# Mutational refinement of a minibinder against a hydrogenase maturation protease

The target was a hydrogenase maturation protease from Actinomycetota. The site examined here consisted mainly of loops and neighbouring helices, and presented a mixture of hydrophobic and charged side chains.

Target sequence: MDPVRQIARAVLYEGYLLWPYRESALKNRHRWTIGGVHPEGYGSPWLMRTECLLEAGPSDALDVCVRFLHVVTRHPAGQEATEREVTVPGLVLDELLRGPVVTEIEVADGLLRGPGDEARAWEALSGRIETSAERLRPGLARIRVEVVNTTPWPGGSRDEAMLRTLVSAHTVLRAPGARFVSLMDPPEELRAYAAGCDNVGAWPVLVGEDTMLSSPIILYDNPKIAPESPGDLFDATEIDQLLTLSVLALSDEERREIRAGDPRAREILDRCEALTPEELMRLHGVMRKEEHA

The starting design was a helical minibinder of 84 residues: SMKLLVIKALLELSISIIKKHSEKYTPEEVEDILKDLEELDAIKDTLSEDELREKFMKILKKHTKKYGKKFWKFAAPHMQILMN

Predicted structure:
Amino acid sequence: MDPVRQIARAVLYEGYLLWPYRESALKNRHRWTIGGVHPEGYGSPWLMRTECLLEAGPSDALDVCVRFLHVVTRHPAGQEATEREVTVPGLVLDELLRGPVVTEIEVADGLLRGPGDEARAWEALSGRIETSAERLRPGLARIRVEVVNTTPWPGGSRDEAMLRTLVSAHTVLRAPGARFVSLMDPPEELRAYAAGCDNVGAWPVLVGEDTMLSSPIILYDNPKIAPESPGDLFDATEIDQLLTLSVLALSDEERREIRAGDPRAREILDRCEALTPEELMRLHGVMRKEEHA
Amino acid sequence: SMKLLVIKALLELSISIIKKHSEKYTPEEVEDILKDLEELDAIKDTLSEDELREKFMKILKKHTKKYGKKFWKFAAPHMQILMN
């Protein structure tokens, strides 16, 4: 079993970060918006950039794998997601140092008929993976992987954009016989190099010594998946409080988009917007200081 | 700003949640985590939005490294709100 795939399924695809308590027979589709790389014409983010440090010789090889969920429309109703992956194997560091390698993401649209009148349909996806390397010193290189969603965007709703999104996109880099450097806690002599890594929508973490998981959400090095995970750490009141703060942290544009697309989200937004600053501060204990601001 | 108010409220909520669910941690873990969070809470009104965000994020990353998935599950919704 691929341990990175286990981490992705438990952490990235379940969507527990925004909604710690979820119970849905269809895997609530709102969970699938975490870490999405959208069609460029729709809006940000349309690019995910991973930069990390690799201690390796020129003959060492790197495998790059980009994984994501692809939303599938079910007929007569519903949605689900299919895992997709694009692998770029055997990238020799010396060759990467001489020039970038570009790999296309191509998934044709499709329709599969099931029992009775059931059917599954999905929109075409296109994108690009660009892998490159820069030598920083003998035995140390910076690896860059950029993932761009180049799917044509004809305009439309957020729901239509999600059909053309690389949902929960993450990049797995593996270099057997070489060693990735922790970006979170690098050796002191490598700290400046680690600080120079420019990650966009990506948080690379170690999985062992020879594998880096570039996560669309903040993680920690060597994430552990217990065989029997504990229950949720939040009660229902705490979930409501976190949701309220999450909504209040959104931009006006983000609020407009959610309000237009989902009646349940609209109800939540209406409730949050009806809170006075005093009511919010009283609920969270900041009321007195904000009166003087 | 609204974001500064949200971050302050989030910090107070994080402390409340750790205290309420202290049985999910050892006493030493609770003391270690709360020390950092309560020290930040004590000075939060003297900090800019960026300063508060950075210090809060640093605390969450520190304890995620120390305590692994158990703390990460708690910290991750906070981190996501902080990054907005």

All structures were computed, and every effect came from comparing predicted interfaces rather than from measurement. At each step, mutations were introduced into the best binder so far, termed the parent sequence. The starting design could not be placed reliably on the target.

## 1. Lys8 to Phe and Tyr25 to Val

Carrying Lys8 to Phe and Tyr25 to Val, the binder formed a weaker predicted interaction with the target than the parent sequence did. The mutations replaced a charge in helix 1 with an aromatic ring and shortened a loop side chain. Neither design had a dependable placement, so contacts could not explain the decline. Both mutations were discarded.

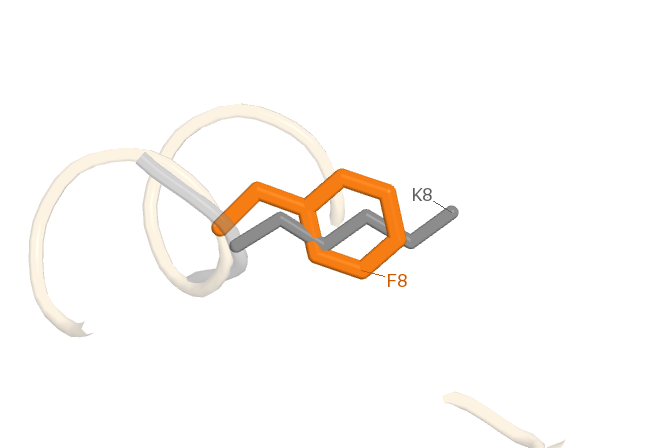
Lys8 to Phe, with the old binder laid onto the new pose, the old side chain gray and the new one orange; target residues, otherwise blue, are too distant to be drawn. In every panel, a dashed line is a polar contact in that particular model; only those that persist from model to model count as bonds in the text.

## 2. Ala9 to Asn

For Ala9 to Asn, predicted binding to the target was lower. The complex remained poorly defined. Asparagine is more polar than alanine and less suited to a helix, and either property may have been a liability in helix 1. Ala9 was retained.

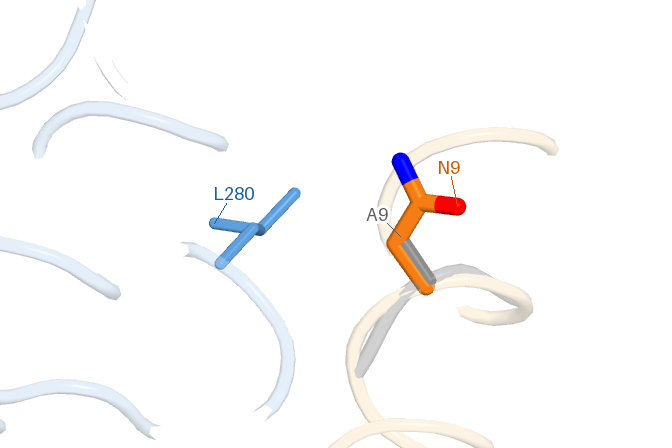
Ala9 to Asn near target Leu280, with the old binder laid onto the new pose.

## 3. Lys3 to Gln and Ile81 to Gly

Against the target, the variant with Lys3 to Gln and Ile81 to Gly was predicted to perform worse than the parent sequence. Again, no contacts could be trusted. Glycine may have loosened helix 4 while removing hydrophobic surface, although helix 1 lost a charge at the same time. The starting design remained the parent sequence.

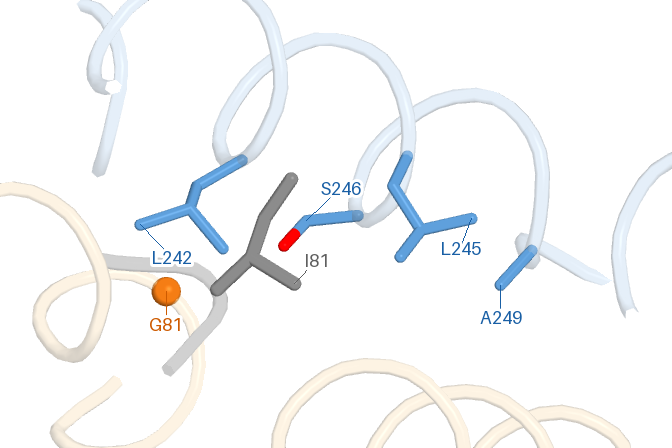
Ile81 to Gly beside target Leu242, Leu245, Ser246 and Ala249.

## 4. Asp36 to Ser and Ala76 to Val

With Asp36 to Ser and Ala76 to Val, the binder was expected to bind the target more avidly. A defined complex emerged, in which Val76 in helix 4 rested against target Leu17, while Ser36 in helix 2 had no consistent partner. The larger nonpolar side chain plausibly gave helix 4 a foothold, but an indirect contribution from serine could not be excluded. Both mutations were carried forward.

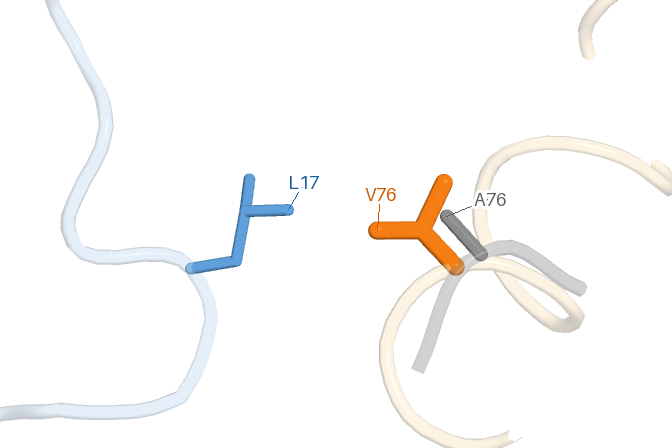
Ala76 to Val beside target Leu17.

## 5. Lys69 to Pro and Lys73 to Arg

Carrying Lys69 to Pro and Lys73 to Arg, the binder formed a stronger modelled interaction than the parent sequence. Both helix 4 lysines had made salt bridges with target Glu228. Pro69 instead lay against target Tyr220, while Arg73 preserved the contact with target Leu233 and reached target Pro230. Proline rings stack well on aromatic side chains, which may have outweighed the lost charge pairs, although this step did not separate the mutations. Both entered the parent sequence.

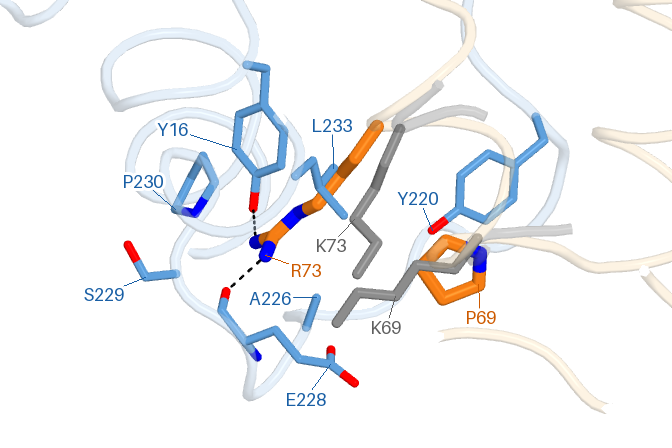
Lys69 to Pro and Lys73 to Arg among target residues including Tyr220, Glu228, Pro230 and Leu233.

## 6. Asp41 to Asn and Trp72 to His

For Asp41 to Asn and Trp72 to His, computed binding was higher. Position 41, in helix 2, had no persistent target contact in either form. In helix 4, His72 kept the tryptophan's hydrogen bond to the backbone of target Ile218 and its packing with target Leu219 and Tyr220, but no longer reached target Val11 or Tyr16. Binder Pro69 gained contacts with target Lys224 and Ala226, and binder Lys24 with target Asp232. A smaller ring that still donated a hydrogen bond may have let the binder settle against this loop. The mutations were kept as a pair, with their separate effects unknown.

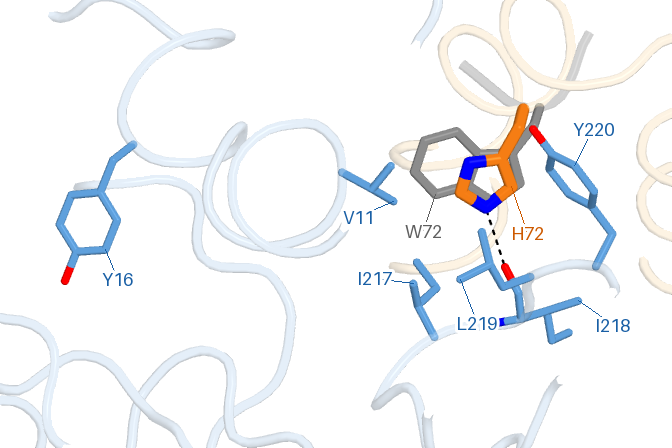
Trp72 to His with target Val11, Tyr16 and the stretch from Ile217 to Tyr220.

## 7. Leu5 to Ala and Phe74 to Gln

The variant with Leu5 to Ala and Phe74 to Gln performed far worse against the target than the parent sequence in the prediction. Leu5 in helix 1 had contacted target Pro277 and Leu280, and Phe74 in helix 4 had met target Phe234. After mutation, the binder had no reliable placement. Shrinking one side chain and making the other polar probably removed hydrophobic support from separate parts of the interface. Neither mutation was retained.

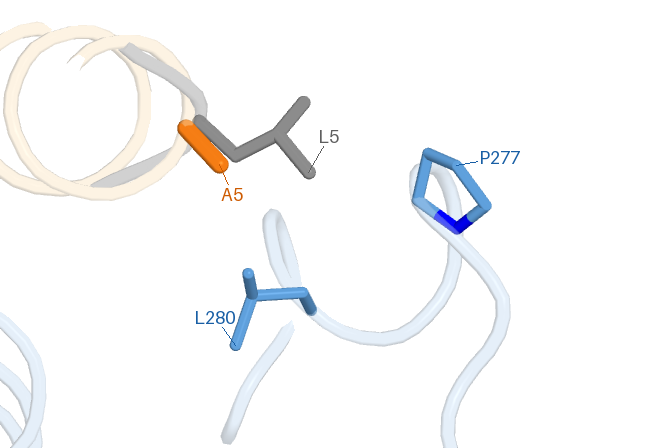
Leu5 to Ala near target Pro277 and Leu280, with the variant laid onto the earlier pose.

## 8. Lys20 to Tyr and Lys44 to Arg

With Lys20 to Tyr and Lys44 to Arg, the binder was predicted to bind far less avidly. Lys20 in helix 1 had formed a salt bridge with target Asp235, and Lys44 in helix 2 had leaned on target Met281. The variant's position on the target was uncertain. Tyrosine could not supply the charge suited to this acidic patch, which offered one explanation, but the bulkier arginine may also have interfered. Both lysines were kept.

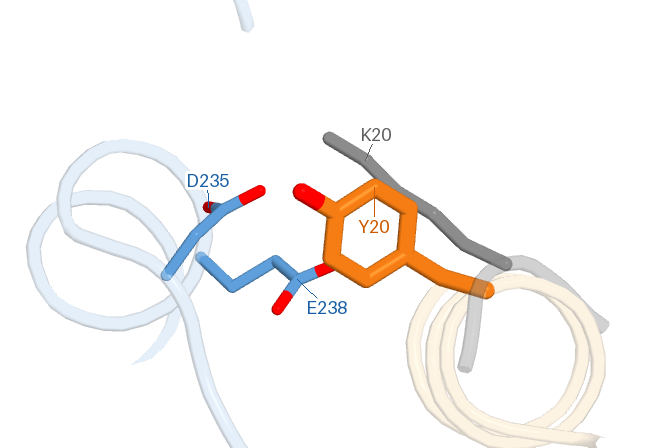
Lys20 to Tyr near target Asp235 and Glu238, with the variant laid onto the earlier pose.

## 9. Tyr25 to Phe and Pro69 to Glu

Carrying Tyr25 to Phe and Pro69 to Glu, the binder formed a much weaker predicted interaction than the parent sequence. Loop position 25 lost only a glancing contact with target Leu233. Pro69 had nestled against target Tyr220, Lys224 and Ala226, whereas glutamate merely grazed the target from Lys224 to Ala226. Despite some gains elsewhere, binder Leu5, Lys8 and Met57 lost contact with target Pro277, Met281 and Ile218, respectively. Loss of the proline's packing seemed the likelier cause, and the pair was dropped.

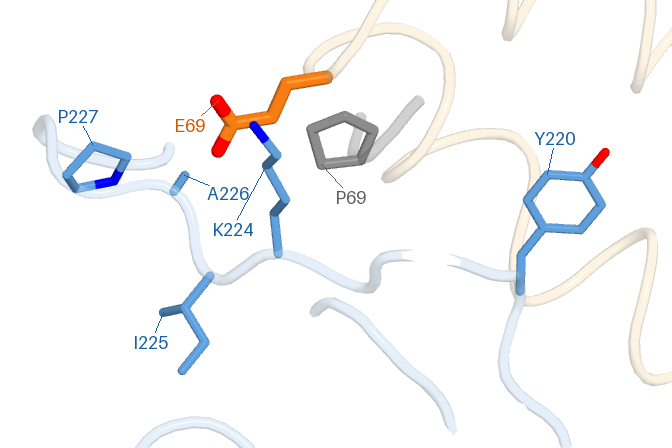
Pro69 to Glu with target Tyr220 and the stretch from Lys224 to Pro227.

## 10. Glu12 to Leu and His21 to Leu

For Glu12 to Leu and His21 to Leu, both in helix 1, modelled binding was lower. Position 12 exchanged target Met281 for target His284. His21 had hydrogen-bonded to target Glu238, which the leucine side chain could not do, and Leu21 turned to target Leu233. Binder Lys20 gained a salt bridge with that glutamate, but binder Lys24 lost its hydrogen bond to the backbone of target Asp232. The new contacts apparently did not repay the losses, and the parent sequence was unchanged.

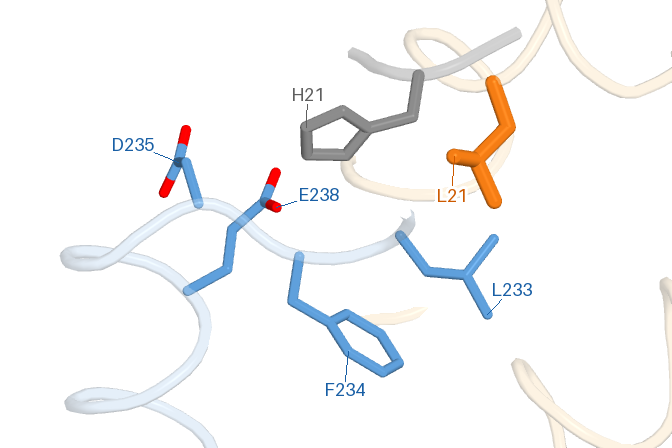
His21 to Leu beside target Leu233, Phe234, Asp235 and Glu238.

## 11. His21 to Tyr and Phe74 to Ile

Against the target, the variant with His21 to Tyr and Phe74 to Ile was computed to perform far worse than the parent sequence. Tyr21 still hydrogen-bonded to target Glu238, though without histidine's packing, and Ile74 still met target Phe234. Binder Lys24 lost its packing against target Asp232, as did binder Lys70 against target Glu228 and Leu233. Altered side-chain shapes may have disturbed the fit along this loop, but the contacts only partly explained so large a decline. The variant was set aside.

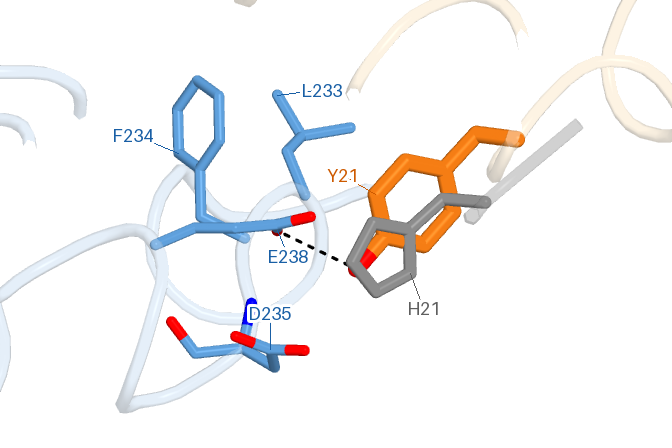
His21 to Tyr beside target Leu233, Phe234, Asp235 and Glu238.

## 12. Val6 to Ile and Pro77 to Ile

With Val6 to Ile and Pro77 to Ile, the binder was expected to bind much less avidly. Val6 in helix 1 had sat against target Leu245 and Leu248, and Pro77 in helix 4 among target Trp32, Phe234 and Leu242. No trustworthy complex was obtained for the variant. Since both replacements were hydrophobic, added bulk or a change in the geometry of helix 4 was a plausible cause. Neither was carried forward.

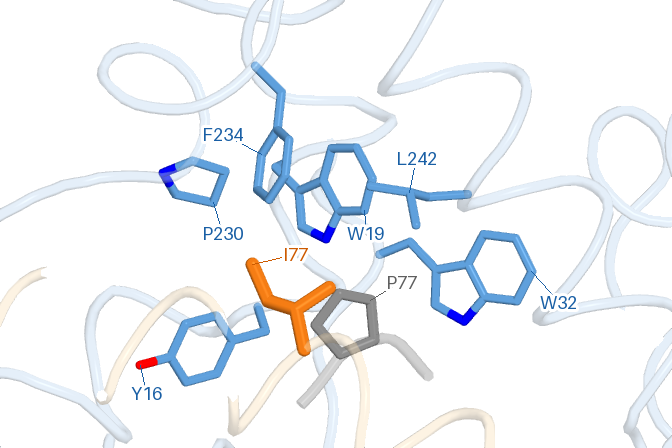
Pro77 to Ile among target residues including Trp32, Phe234 and Leu242.

## 13. Arg73 to Lys

Carrying Arg73 to Lys, the binder formed a stronger predicted interaction than the parent sequence. By this stage, Arg73 made a salt bridge with target Glu14 and lay against target Glu228 and Pro230. Lysine kept the contact with Glu228, including a hydrogen bond to its backbone, and traded the other partners for target Leu233. Binder Met2 also gained target Leu248.

The slimmer side chain apparently fitted this loop better, even without the salt bridge. The reversion was retained, and it suggested that Pro69 had driven the gain in step 5, although the background had since changed.

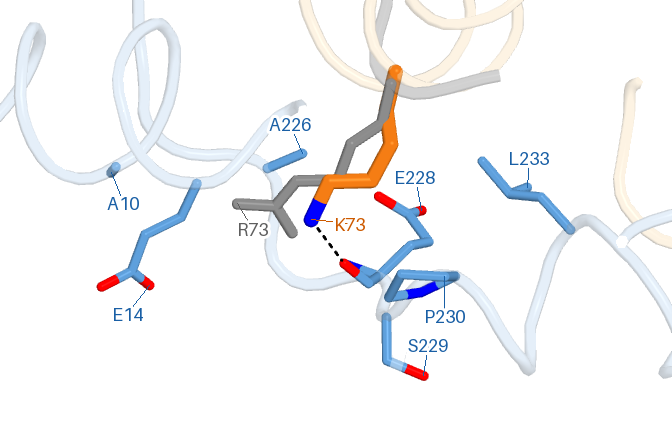
Arg73 to Lys among target residues including Glu14, Glu228, Pro230 and Leu233.

## 14. Val76 to Ser and Gln80 to Arg

For Val76 to Ser and Gln80 to Arg, both in helix 4, predicted binding was far lower. Val76 had come to rest on target Ile34 and Ile217, whereas serine only brushed the latter. Gln80 had contacted target Tyr16 and Ile34, while arginine moved to target Ile217. Binder Met2 lost target Leu248 and Glu273, and binder Lys65 lost its hydrogen bond to the backbone of target Met184. A hydroxyl and a charge were probably poor partners for this largely nonpolar patch. Both mutations were rejected.

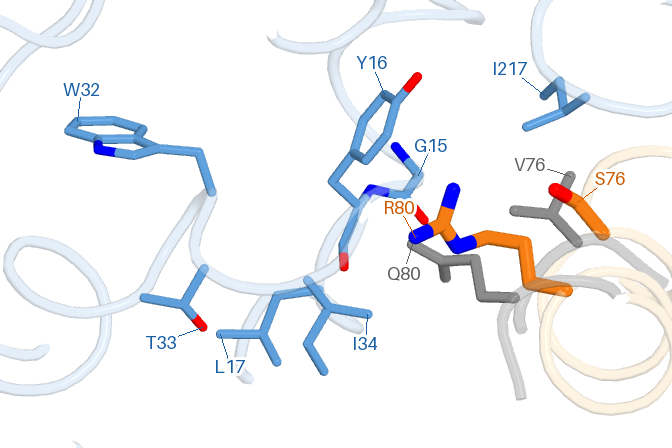
Val76 to Ser and Gln80 to Arg among target residues including Tyr16, Leu17, Ile34 and Ile217.

## 15. Glu12 to Arg

The Glu12 to Arg variant was predicted to perform far worse against the target than the parent sequence. Glu12 had lain against target Met281. Arginine instead formed a salt bridge with target Glu254 and a hydrogen bond to the backbone of target Ala249. The binder shifted, and its Met2 and Lys65 lost the same contacts as in step 14. Locally attractive bonds thus seemed to have come at the expense of the wider fit, and Glu12 was kept.

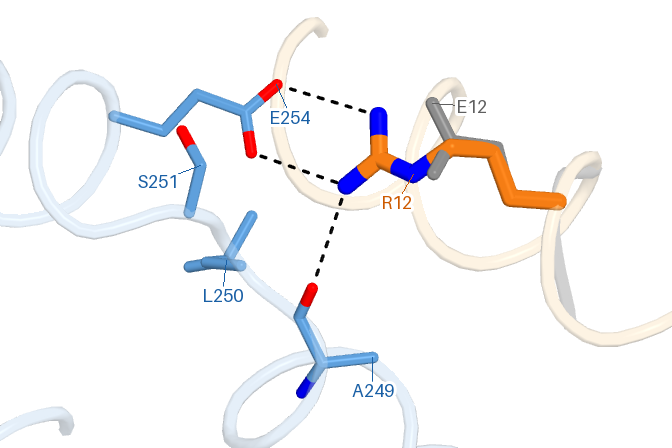
Glu12 to Arg near target Ala249, Leu250, Ser251 and Glu254, with the old binder laid onto the new pose.

## 16. Pro69 to Tyr and His78 to Phe

With Pro69 to Tyr and His78 to Phe, the modelled binder bound far less avidly. Tyr69 made a backbone hydrogen bond with target Tyr220 and still touched target Ala226, but lacked proline's packing against target Tyr220 and Lys224. Further along helix 4, Phe78 pressed against target Phe234 and Leu242, which histidine had only skimmed. Binder Met2 and Lys65 again lost contacts. As in step 9, removing proline may have been costly, although crowding by phenylalanine was also possible. The parent sequence was retained.

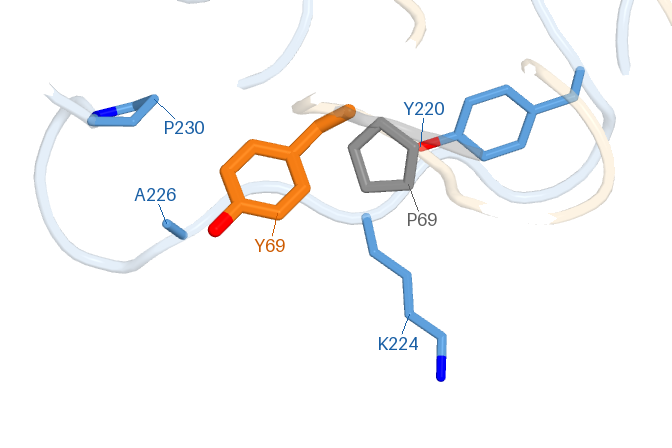
Pro69 to Tyr with target Tyr220, Lys224, Ala226 and Pro230.

## 17. Lys73 to Arg and Met83 to Ala

Carrying Lys73 to Arg and Met83 to Ala, the binder formed a much weaker computed interaction than the parent sequence. Arg73 regained target Glu14 and Pro230 and hydrogen-bonded to the backbones of target Ala10 and Glu228, but left target Leu233. Late in helix 4, Ala83 lost methionine's contact with target Trp203, and binder Lys65 also parted from target Met184. Step 13 had already disfavoured arginine, and removing the methionine probably added to the cost. Neither mutation was kept.

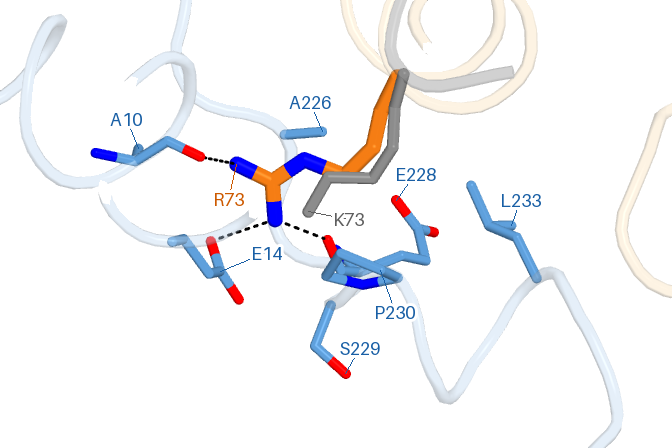
Lys73 to Arg among target residues including Ala10, Glu14, Glu228, Pro230 and Leu233.

## The resulting design and the preferences of the target

The best design arose in step 13 and carried Asp36 to Ser, Asp41 to Asn, Lys69 to Pro, Trp72 to His and Ala76 to Val. Its predicted binding was far better than that of the starting design, and its modelled interface was well defined.

Final sequence: SMKLLVIKALLELSISIIKKHSEKYTPEEVEDILKSLEELNAIKDTLSEDELREKFMKILKKHTKKYGPKFHKFAVPHMQILMN

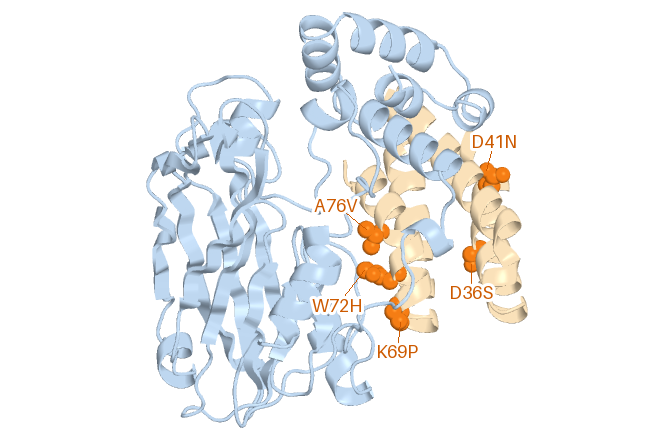
The whole final complex, with the target pale blue, the binder pale orange and side chains that differ from the start as orange spheres.

The predictions favoured an interface carried mainly by binder helices 1 and 4, although most individual preferences were inferred from paired mutations. In helix 1, they favoured nonpolar Leu5 and Val6 against the target's helical leucines, and a small Ala9. Positively charged Lys20 and hydrogen-bonding His21 suited target Asp235 and Glu238.

In helix 4, they favoured Pro69 against target Tyr220, a compact hydrogen-bond donor at position 72 for the backbone of target Ile218, and lysine over arginine at position 73. Binder Phe74, Val76, Pro77, Ile81 and Met83 covered the hydrophobic surface that included target Ile34, Trp203, Ile217, Phe234 and Leu242, with neutral Gln80 of the binder alongside.

The predictions argued against shrinking these hydrophobic side chains or making them polar, replacing either interface proline, and placing arginine at binder position 12. A new salt bridge or hydrogen bond did not ensure better predicted binding when packing elsewhere was lost.